# Substitutions in a minibinder against a bacterial pathogenicity locus protein

The target was a bacterial protein annotated as Pathogenicity locus, or possibly one domain of it.

Target sequence: MKMSEQSKKAILKNLQSLTNVGPAIAKKLYLIGIRTPEEAINADPEDLYRRLQEKLGCHVDRCVLYVFRGAKTGRPWPECSDKPKL

Starting binder sequence: SRKKELRKMAKKIFEMLRSASDVKRMGRLTAEVGADYYLKNNGIELSEEDKETLVNFILEFIEKARQ

In silico complex, binder last:
């Protein structure tokens, strides 16, 4: 099982290359089955957010959805909220 | 002191989180997201112990603001 732990470490490190994604969110992406940055970018941010809440069994702060949006588009997550532009 | 520096940092992170999210909906993952974002943007590296302390201070600010 050493290989699977080393693979998990490498996967988590690689996921952190995504915009907005640090150790905490990388672990959450891994939890829901994401293994590469490309998979995260190709996924629907709303679907990632829904899957995470389903996996955790509780509500997740909507800022995490903004994190997933920003990871996809390369934008800082505070800019990815639901608020209309002025 | 080190704790005072981490608390000052936590306050800055909380103020950023407050401008971007609803305090009533914030939780531990919110604090972790804010911490990771701030540390990366400022090129700051913390030990695991100091990061845990930082996150706990952010959670204290969140809890106070909910009251």
């Amino acid at each position: 099982m050493k290989m699977s732990e080393q693979s998990k470490k490498a996967i988590l490190k690689n996921l952190q290359s995504l915009t907005n994604v640090g150790p905490a969110i990388a672990k959450k992406l891994y939890l829901i089955g994401i293994r590469t940055p490309e998979e995260a970018i190709n996924a629907d941010p709303e679907d990632l957010y829904r899957r995470l809440q389903e996996k955790l069994g509780c509500h997740v702060d909507r800022c995490v959805l903004y994190v997933f949006r920003g990871a996809k588009t390369g934008r800082p997550w505070p800019e990815c909220s639901d608020k209309p532009k002025l | 002191s080190r704790k005072k520096e981490l608390r000052k940092m936590a306050k800055k992170i909380f103020e950023m989180l407050r401008s971007a999210s609803d305090v009533k909906r914030m939780g531990r993952l919110t604090a972790e997201v804010g911490a990771d974002y701030y540390l990366k943007n400022n090129g700051i590296e913390l030990s695991e112990e100091d990061k845990e302390t930082l996150v706990n201070f952010i959670l204290e600010f969140i809890e106070k603001a909910r009251q």

All structures and changes in binding were predicted computationally rather than measured.

## Round 1

In the binder variant p.Met16Asp + p.Lys40Arg, the replaced methionine had grazed target Trp77, and the lysine had hydrogen-bonded to the backbone of target Gln16. Once both substitutions were introduced, the predicted interaction persisted essentially unaltered, and the starting design remained the parent. Binder Asp16 made no lasting contact, while Arg40 bonded to the target backbone at Gln16, Leu18 and Val21 without net benefit.

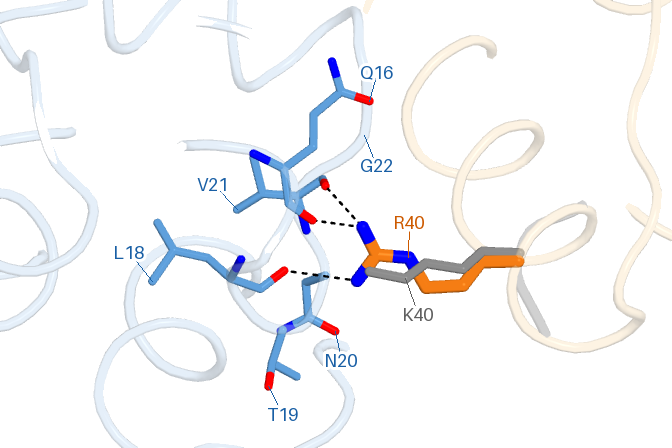
The p.Lys40Arg site, with the old side chain gray, the new one orange, and target residues including Gln16, Leu18 and Val21 blue. Throughout, dashed lines are the polar contacts of just the one model drawn; the text goes by what most predictions agree on, which may be fewer bonds.

## Round 2

The pair p.Ser19Ala + p.Arg25Gly replaced a first-helix serine lacking stable contacts and a loop arginine that brushed target His59 and Asp61. Computed against the parent, the outcome was positive for binding, and both were carried forward. The binder's Ala19 backbone hydrogen-bonded to target Lys83, its Val33 gained packing against target Cys63, and its Gly25 stayed peripheral. Alanine may have steadied the helix, or glycine eased the loop.

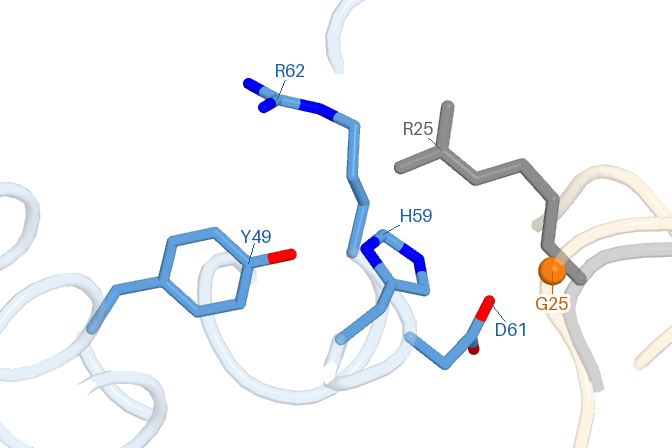
The p.Arg25Gly site beside target His59, Asp61 and Arg62.

## Round 3

In p.Gly27Asn + p.Leu29Phe, the loop glycine had lacked a regular partner, whereas the second-helix leucine had rested against target Ile25, Lys28 and Val64. The variant was predicted to behave as an improved binder and became the parent. Binder Phe29 kept those partners and added target Ala24 and Val60, while the asparagine skimmed target His59. Elsewhere, binder Met16 settled against target Trp77, although binder Thr30, Glu32 and Val33 lost some packing. The larger ring plausibly filled this mostly nonpolar patch better, but its contribution was not isolated.

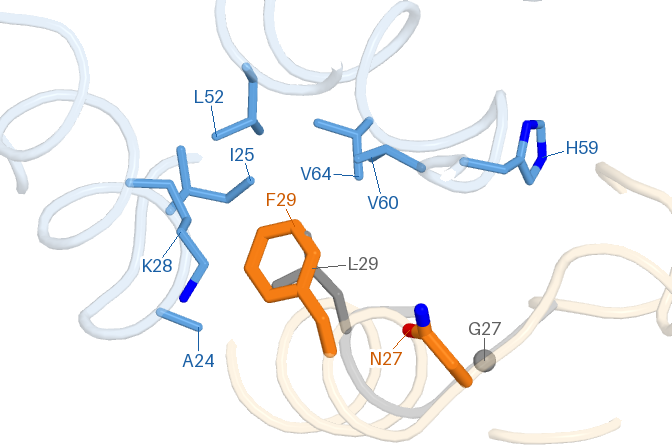
The p.Gly27Asn + p.Leu29Phe sites with target Ala24, Lys28, His59, Val60 and Val64.

## Round 4

The pair p.Ala20Thr + p.Glu32Leu altered an alanine lying against target Trp77 and a glutamate at the fringe of target Ala24. Once it was introduced, the modelled interaction weakened sharply, and the parent was retained. Contacts were essentially unchanged and did not explain the loss, although β-branched threonine generally suits helices less well than alanine.

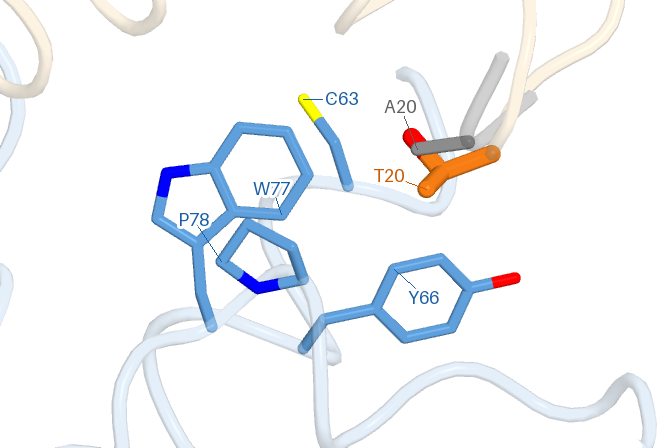
The p.Ala20Thr site among target Cys63, Tyr66, Trp77 and Pro78.

## Round 5

Before p.Met26Ser + p.Asp36Tyr, the methionine had lightly touched target Asp61, and the aspartate had lain against target Gly22 and Pro23 while hydrogen-bonding to the Ala24 backbone. The computed outcome was strongly negative for binding, and the pair was discarded. The serine bonded to target Asp61, and the tyrosine covered target Val21 to Pro23, bonding to the Val21 backbone instead. Binder Lys40 lost its bond to target Gln16. Aspartate may have capped the start of a target helix, a role for which tyrosine is poorly suited.

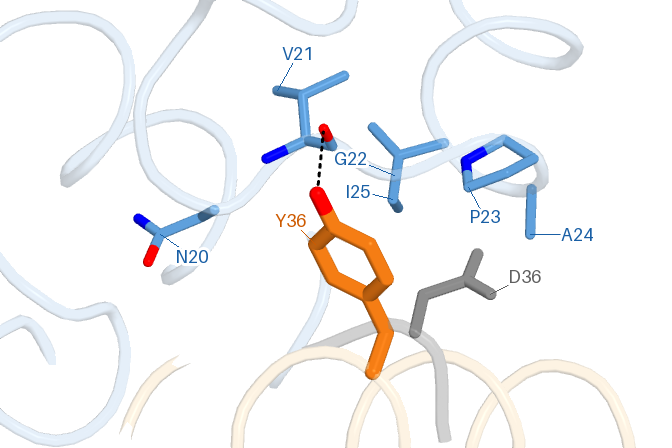
The p.Asp36Tyr site along target Val21, Gly22, Pro23 and Ala24.

## Round 6

The single substitution p.Leu17His replaced a first-helix leucine that leaned on target Trp77. In the prediction, the variant behaved as an improved binder, and it became the parent. Binder His17 contacted target Cys63 as well as Trp77, and binder Met16 reached target Pro78. The gain belonged to this substitution, perhaps because a flat imidazole fitted beside the tryptophan and cysteine better than a branched aliphatic chain.

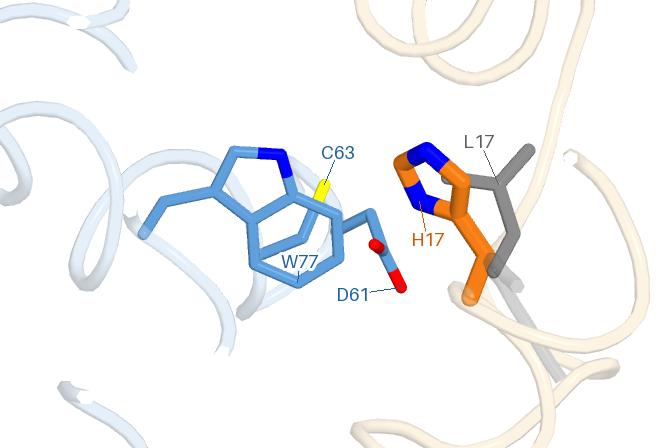
The p.Leu17His site with target Asp61, Cys63 and Trp77.

## Round 7

The pair p.Lys40Arg + p.Lys64Glu changed binder Lys40, by now bonded to the target backbone at Gln16, Leu18 and Val21, and a third-helix lysine without persistent contacts. With both in place, the predicted interaction remained much the same, and neither was kept. Arginine reproduced the existing hydrogen bonds and glutamate stayed unengaged, which probably explained the indifference.

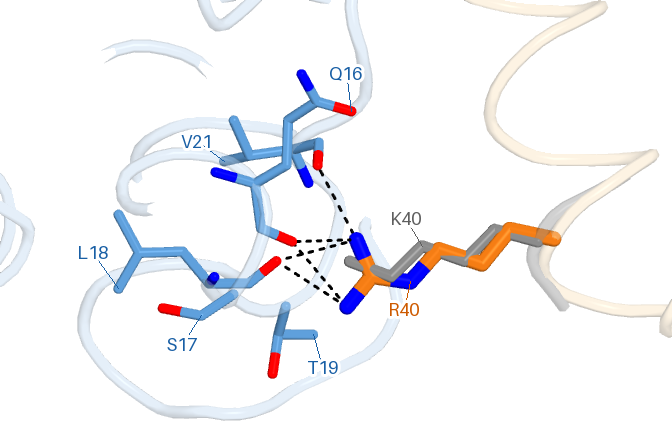
The p.Lys40Arg site near target Gln16, Leu18 and Val21.

## Round 8

In p.Ala20Val + p.Phe29Asp, the alanine had nestled against target Tyr66 and Trp77, its backbone bonded to Tyr66, and the phenylalanine had covered target Ala24, Lys28, Val60 and Val64. Computed against the parent, the result was markedly negative for binding, and the variant was dropped. Valine retained only target Trp77. Aspartate formed a salt bridge with target Lys28 and bonded to the backbone of target Asp61, which lost its bond to binder Ser21. The new polar contacts apparently could not replace the lost packing, though either substitution could have been responsible.

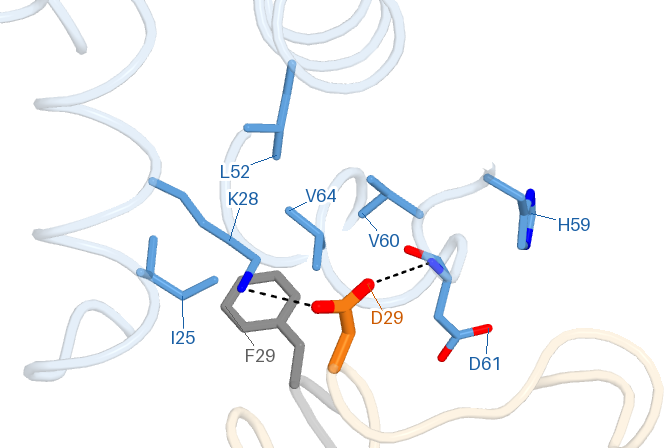
The p.Phe29Asp site with target Lys28, Val60, Asp61 and Val64.

## Round 9

The substitution p.Tyr37Leu removed a second-helix ring that lay against target Trp77 and Pro78. The variant was predicted to be a severely compromised binder and was not retained. Leucine touched target Asn20 and Trp77, but neither it nor binder Met16 held target Pro78. A broad aromatic face seemed better able to span the tryptophan and proline.

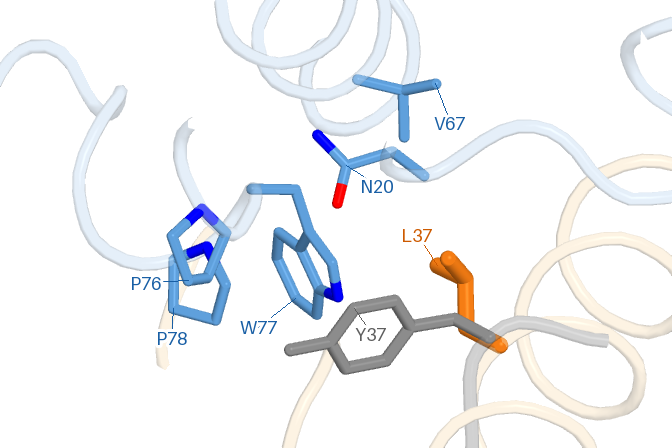
The p.Tyr37Leu site facing target Asn20, Trp77 and Pro78.

## Round 10

In p.Lys8Arg + p.Lys40Arg, binder Lys8 had no settled partner, while Lys40 had bonded to the target backbone at Gln16, Leu18 and Val21. After the exchange, the modelled interaction persisted with little change, leaving the parent in place. Each arginine mirrored its lysine, as might be expected when charge is conserved.

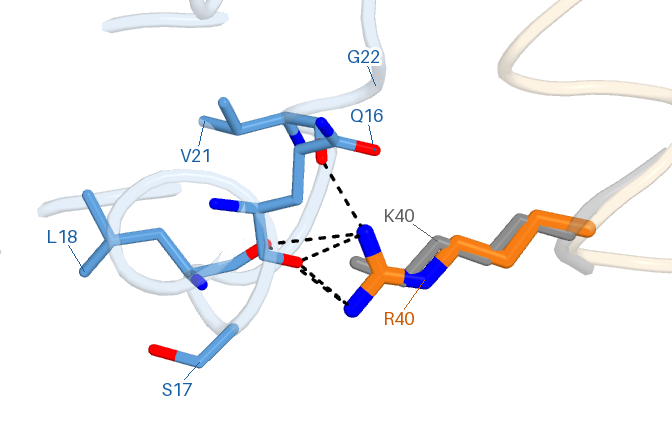
The p.Lys40Arg site alongside target Gln16, Leu18, Val21 and Gly22.

## Round 11

The pair p.Ser21Asp + p.Tyr37Phe replaced a loop serine hydrogen-bonded to target Asp61 and the tyrosine on target Trp77 and Pro78. The computed outcome was roughly flat for binding, so the parent stood. Phenylalanine kept both partners and added target Asn20 and Pro76, suggesting that the hydroxyl was dispensable. The aspartate touched target Cys63 and bonded through its backbone to target Lys83, but sat near the like charge of target Asp61. Gains and repulsion may have cancelled.

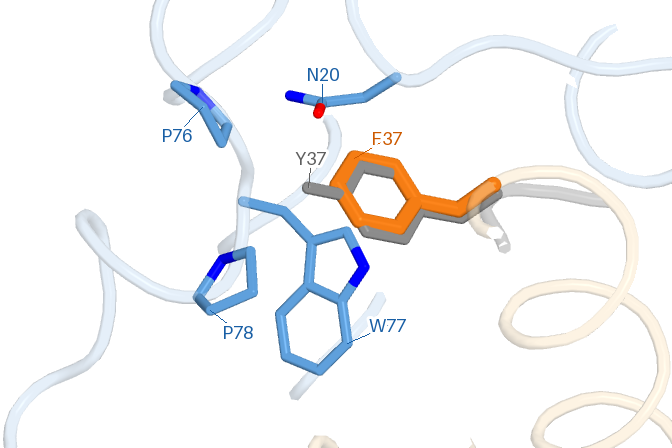
The p.Tyr37Phe site with target Asn20, Pro76, Trp77 and Pro78.

## Round 12

The pair p.His17Leu + p.Phe29Leu restored the starting leucines where histidine had met target Cys63 and Trp77, and phenylalanine target Ala24, Lys28, Val60 and Val64. The variant behaved as a far poorer predicted binder and was set aside. Binder Leu17 kept only target Trp77, and binder Leu29 only target Lys28 and Val64, while binder Lys40 lost some backbone bonds. Reduced coverage was the likely cause, consistent with rounds 3 and 6.

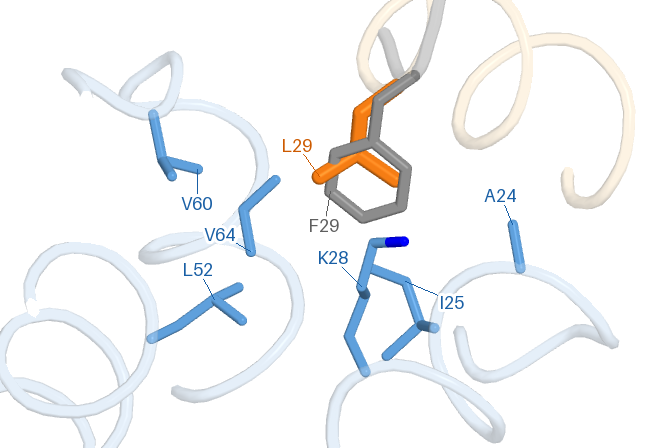
The p.Phe29Leu site among target Ala24, Lys28, Val60 and Val64.

## Round 13

The pair p.Ala20Met + p.Phe29Trp enlarged the alanine beside target Tyr66 and Trp77 and the ring on target Ala24, Lys28, Val60 and Val64. Once it was introduced, the predicted interaction weakened greatly, and the parent was kept. The binder could not be placed reliably, so crowding at either site remained a conjecture.

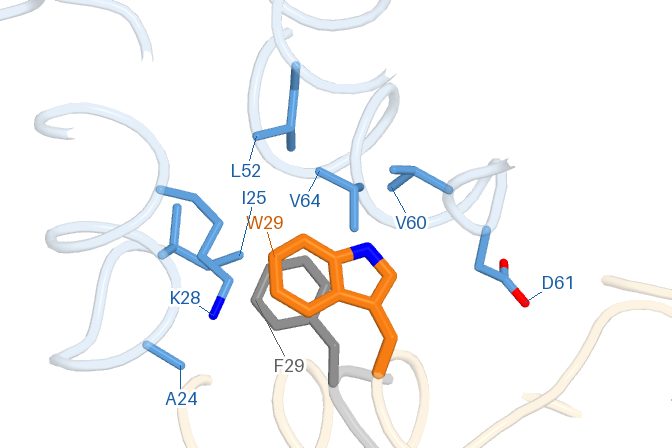
The p.Phe29Trp site with target Ile25, Lys28, Val60 and Val64.

## Round 14

Alone, p.Lys40Arg replaced the lysine bonded to the target backbone at Gln16, Leu18 and Val21. Computed against the parent, it was about neutral for binding and was not adopted. The same bonds formed, implying that either long, cationic donor suited these backbone carbonyls.

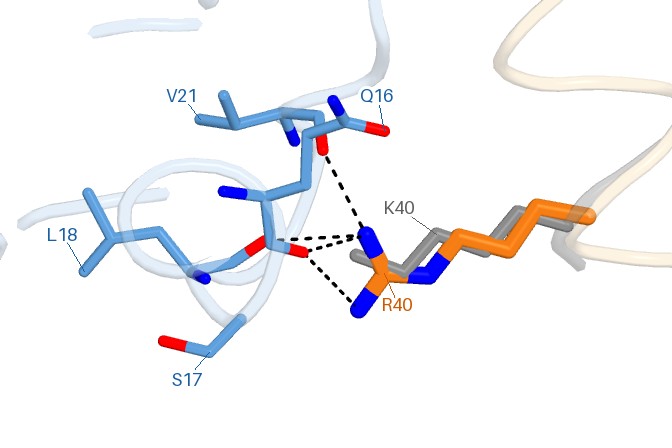
The p.Lys40Arg site beside target Gln16, Ser17, Leu18 and Val21.

## Round 15

The pair p.Glu32Asp + p.Asp36Ser shortened the glutamate that grazed target Ala24 and the aspartate that engaged target Gly22, Pro23 and the Ala24 backbone. The variant was modelled as a heavily compromised binder and was rejected. No trustworthy arrangement of the complex emerged. Loss of the proposed carboxylate cap would fit round 5, although position 32 had also changed in the unfavorable round 4.

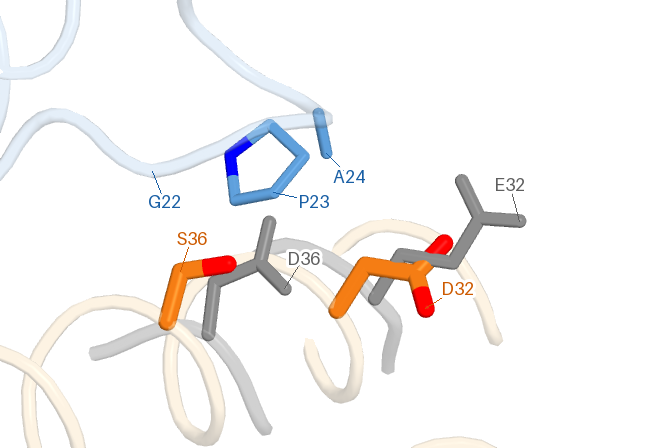
The p.Glu32Asp + p.Asp36Ser sites near target Gly22, Pro23 and Ala24.

## Round 16

In p.His17Leu + p.Tyr37Met, the histidine had contacted target Cys63 and Trp77, and the tyrosine target Trp77 and Pro78. With both replaced, the computed interaction weakened substantially, and neither substitution was kept. Leucine held only target Trp77, while methionine reached target Asn20, Val67 and Trp77 but missed Pro78, as did binder Met16. Removing both rings probably combined the disadvantages implied by rounds 6 and 9.

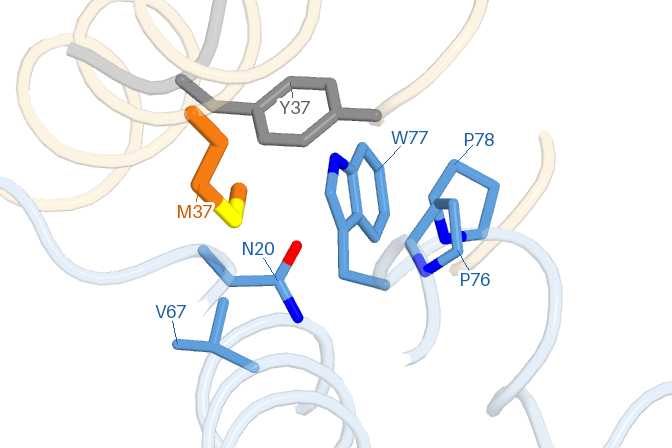
The p.Tyr37Met site with target Asn20, Val67, Trp77 and Pro78.

## The resulting design and the target's preferences

The best design arose in round 6 and carried p.Leu17His + p.Ser19Ala + p.Arg25Gly + p.Gly27Asn + p.Leu29Phe. Its predicted binding far exceeded that of the starting design, and its interface was modelled with confidence.

Final binder sequence: SRKKELRKMAKKIFEMHRAASDVKGMNRFTAEVGADYYLKNNGIELSEEDKETLVNFILEFIEKARQ

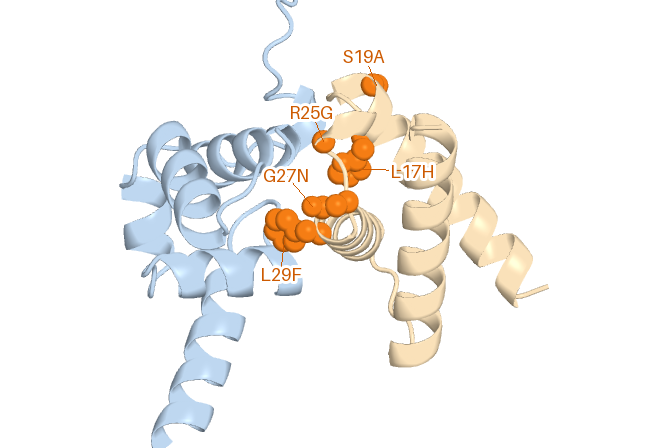
The final complex, with the target pale blue, the binder pale orange, and side chains that differ from the start as orange spheres.

The predictions favored rings at three binder positions: histidine at 17 against target Cys63 and Trp77, phenylalanine at 29 on the patch around target Val60 and Val64, and tyrosine, or probably phenylalanine, at 37 across target Trp77 and Pro78. Of these, only positions 17 and 37 were tested in isolation. Favored polar contacts ran from binder Asp36 to the target Ala24 backbone, and from lysine or arginine at binder position 40 to the target backbone around Leu18. Binder Ala20, beside target Tyr66 and Trp77, appeared best left small.

The predictions argued against aliphatic replacements for the rings and, on the evidence of paired substitutions only, against aspartate or tryptophan at binder position 29, larger residues at 20, and replacing Asp36 or Glu32. New hydrogen bonds or a salt bridge did not rescue predicted binding in variants that gave up Phe29 or Asp36.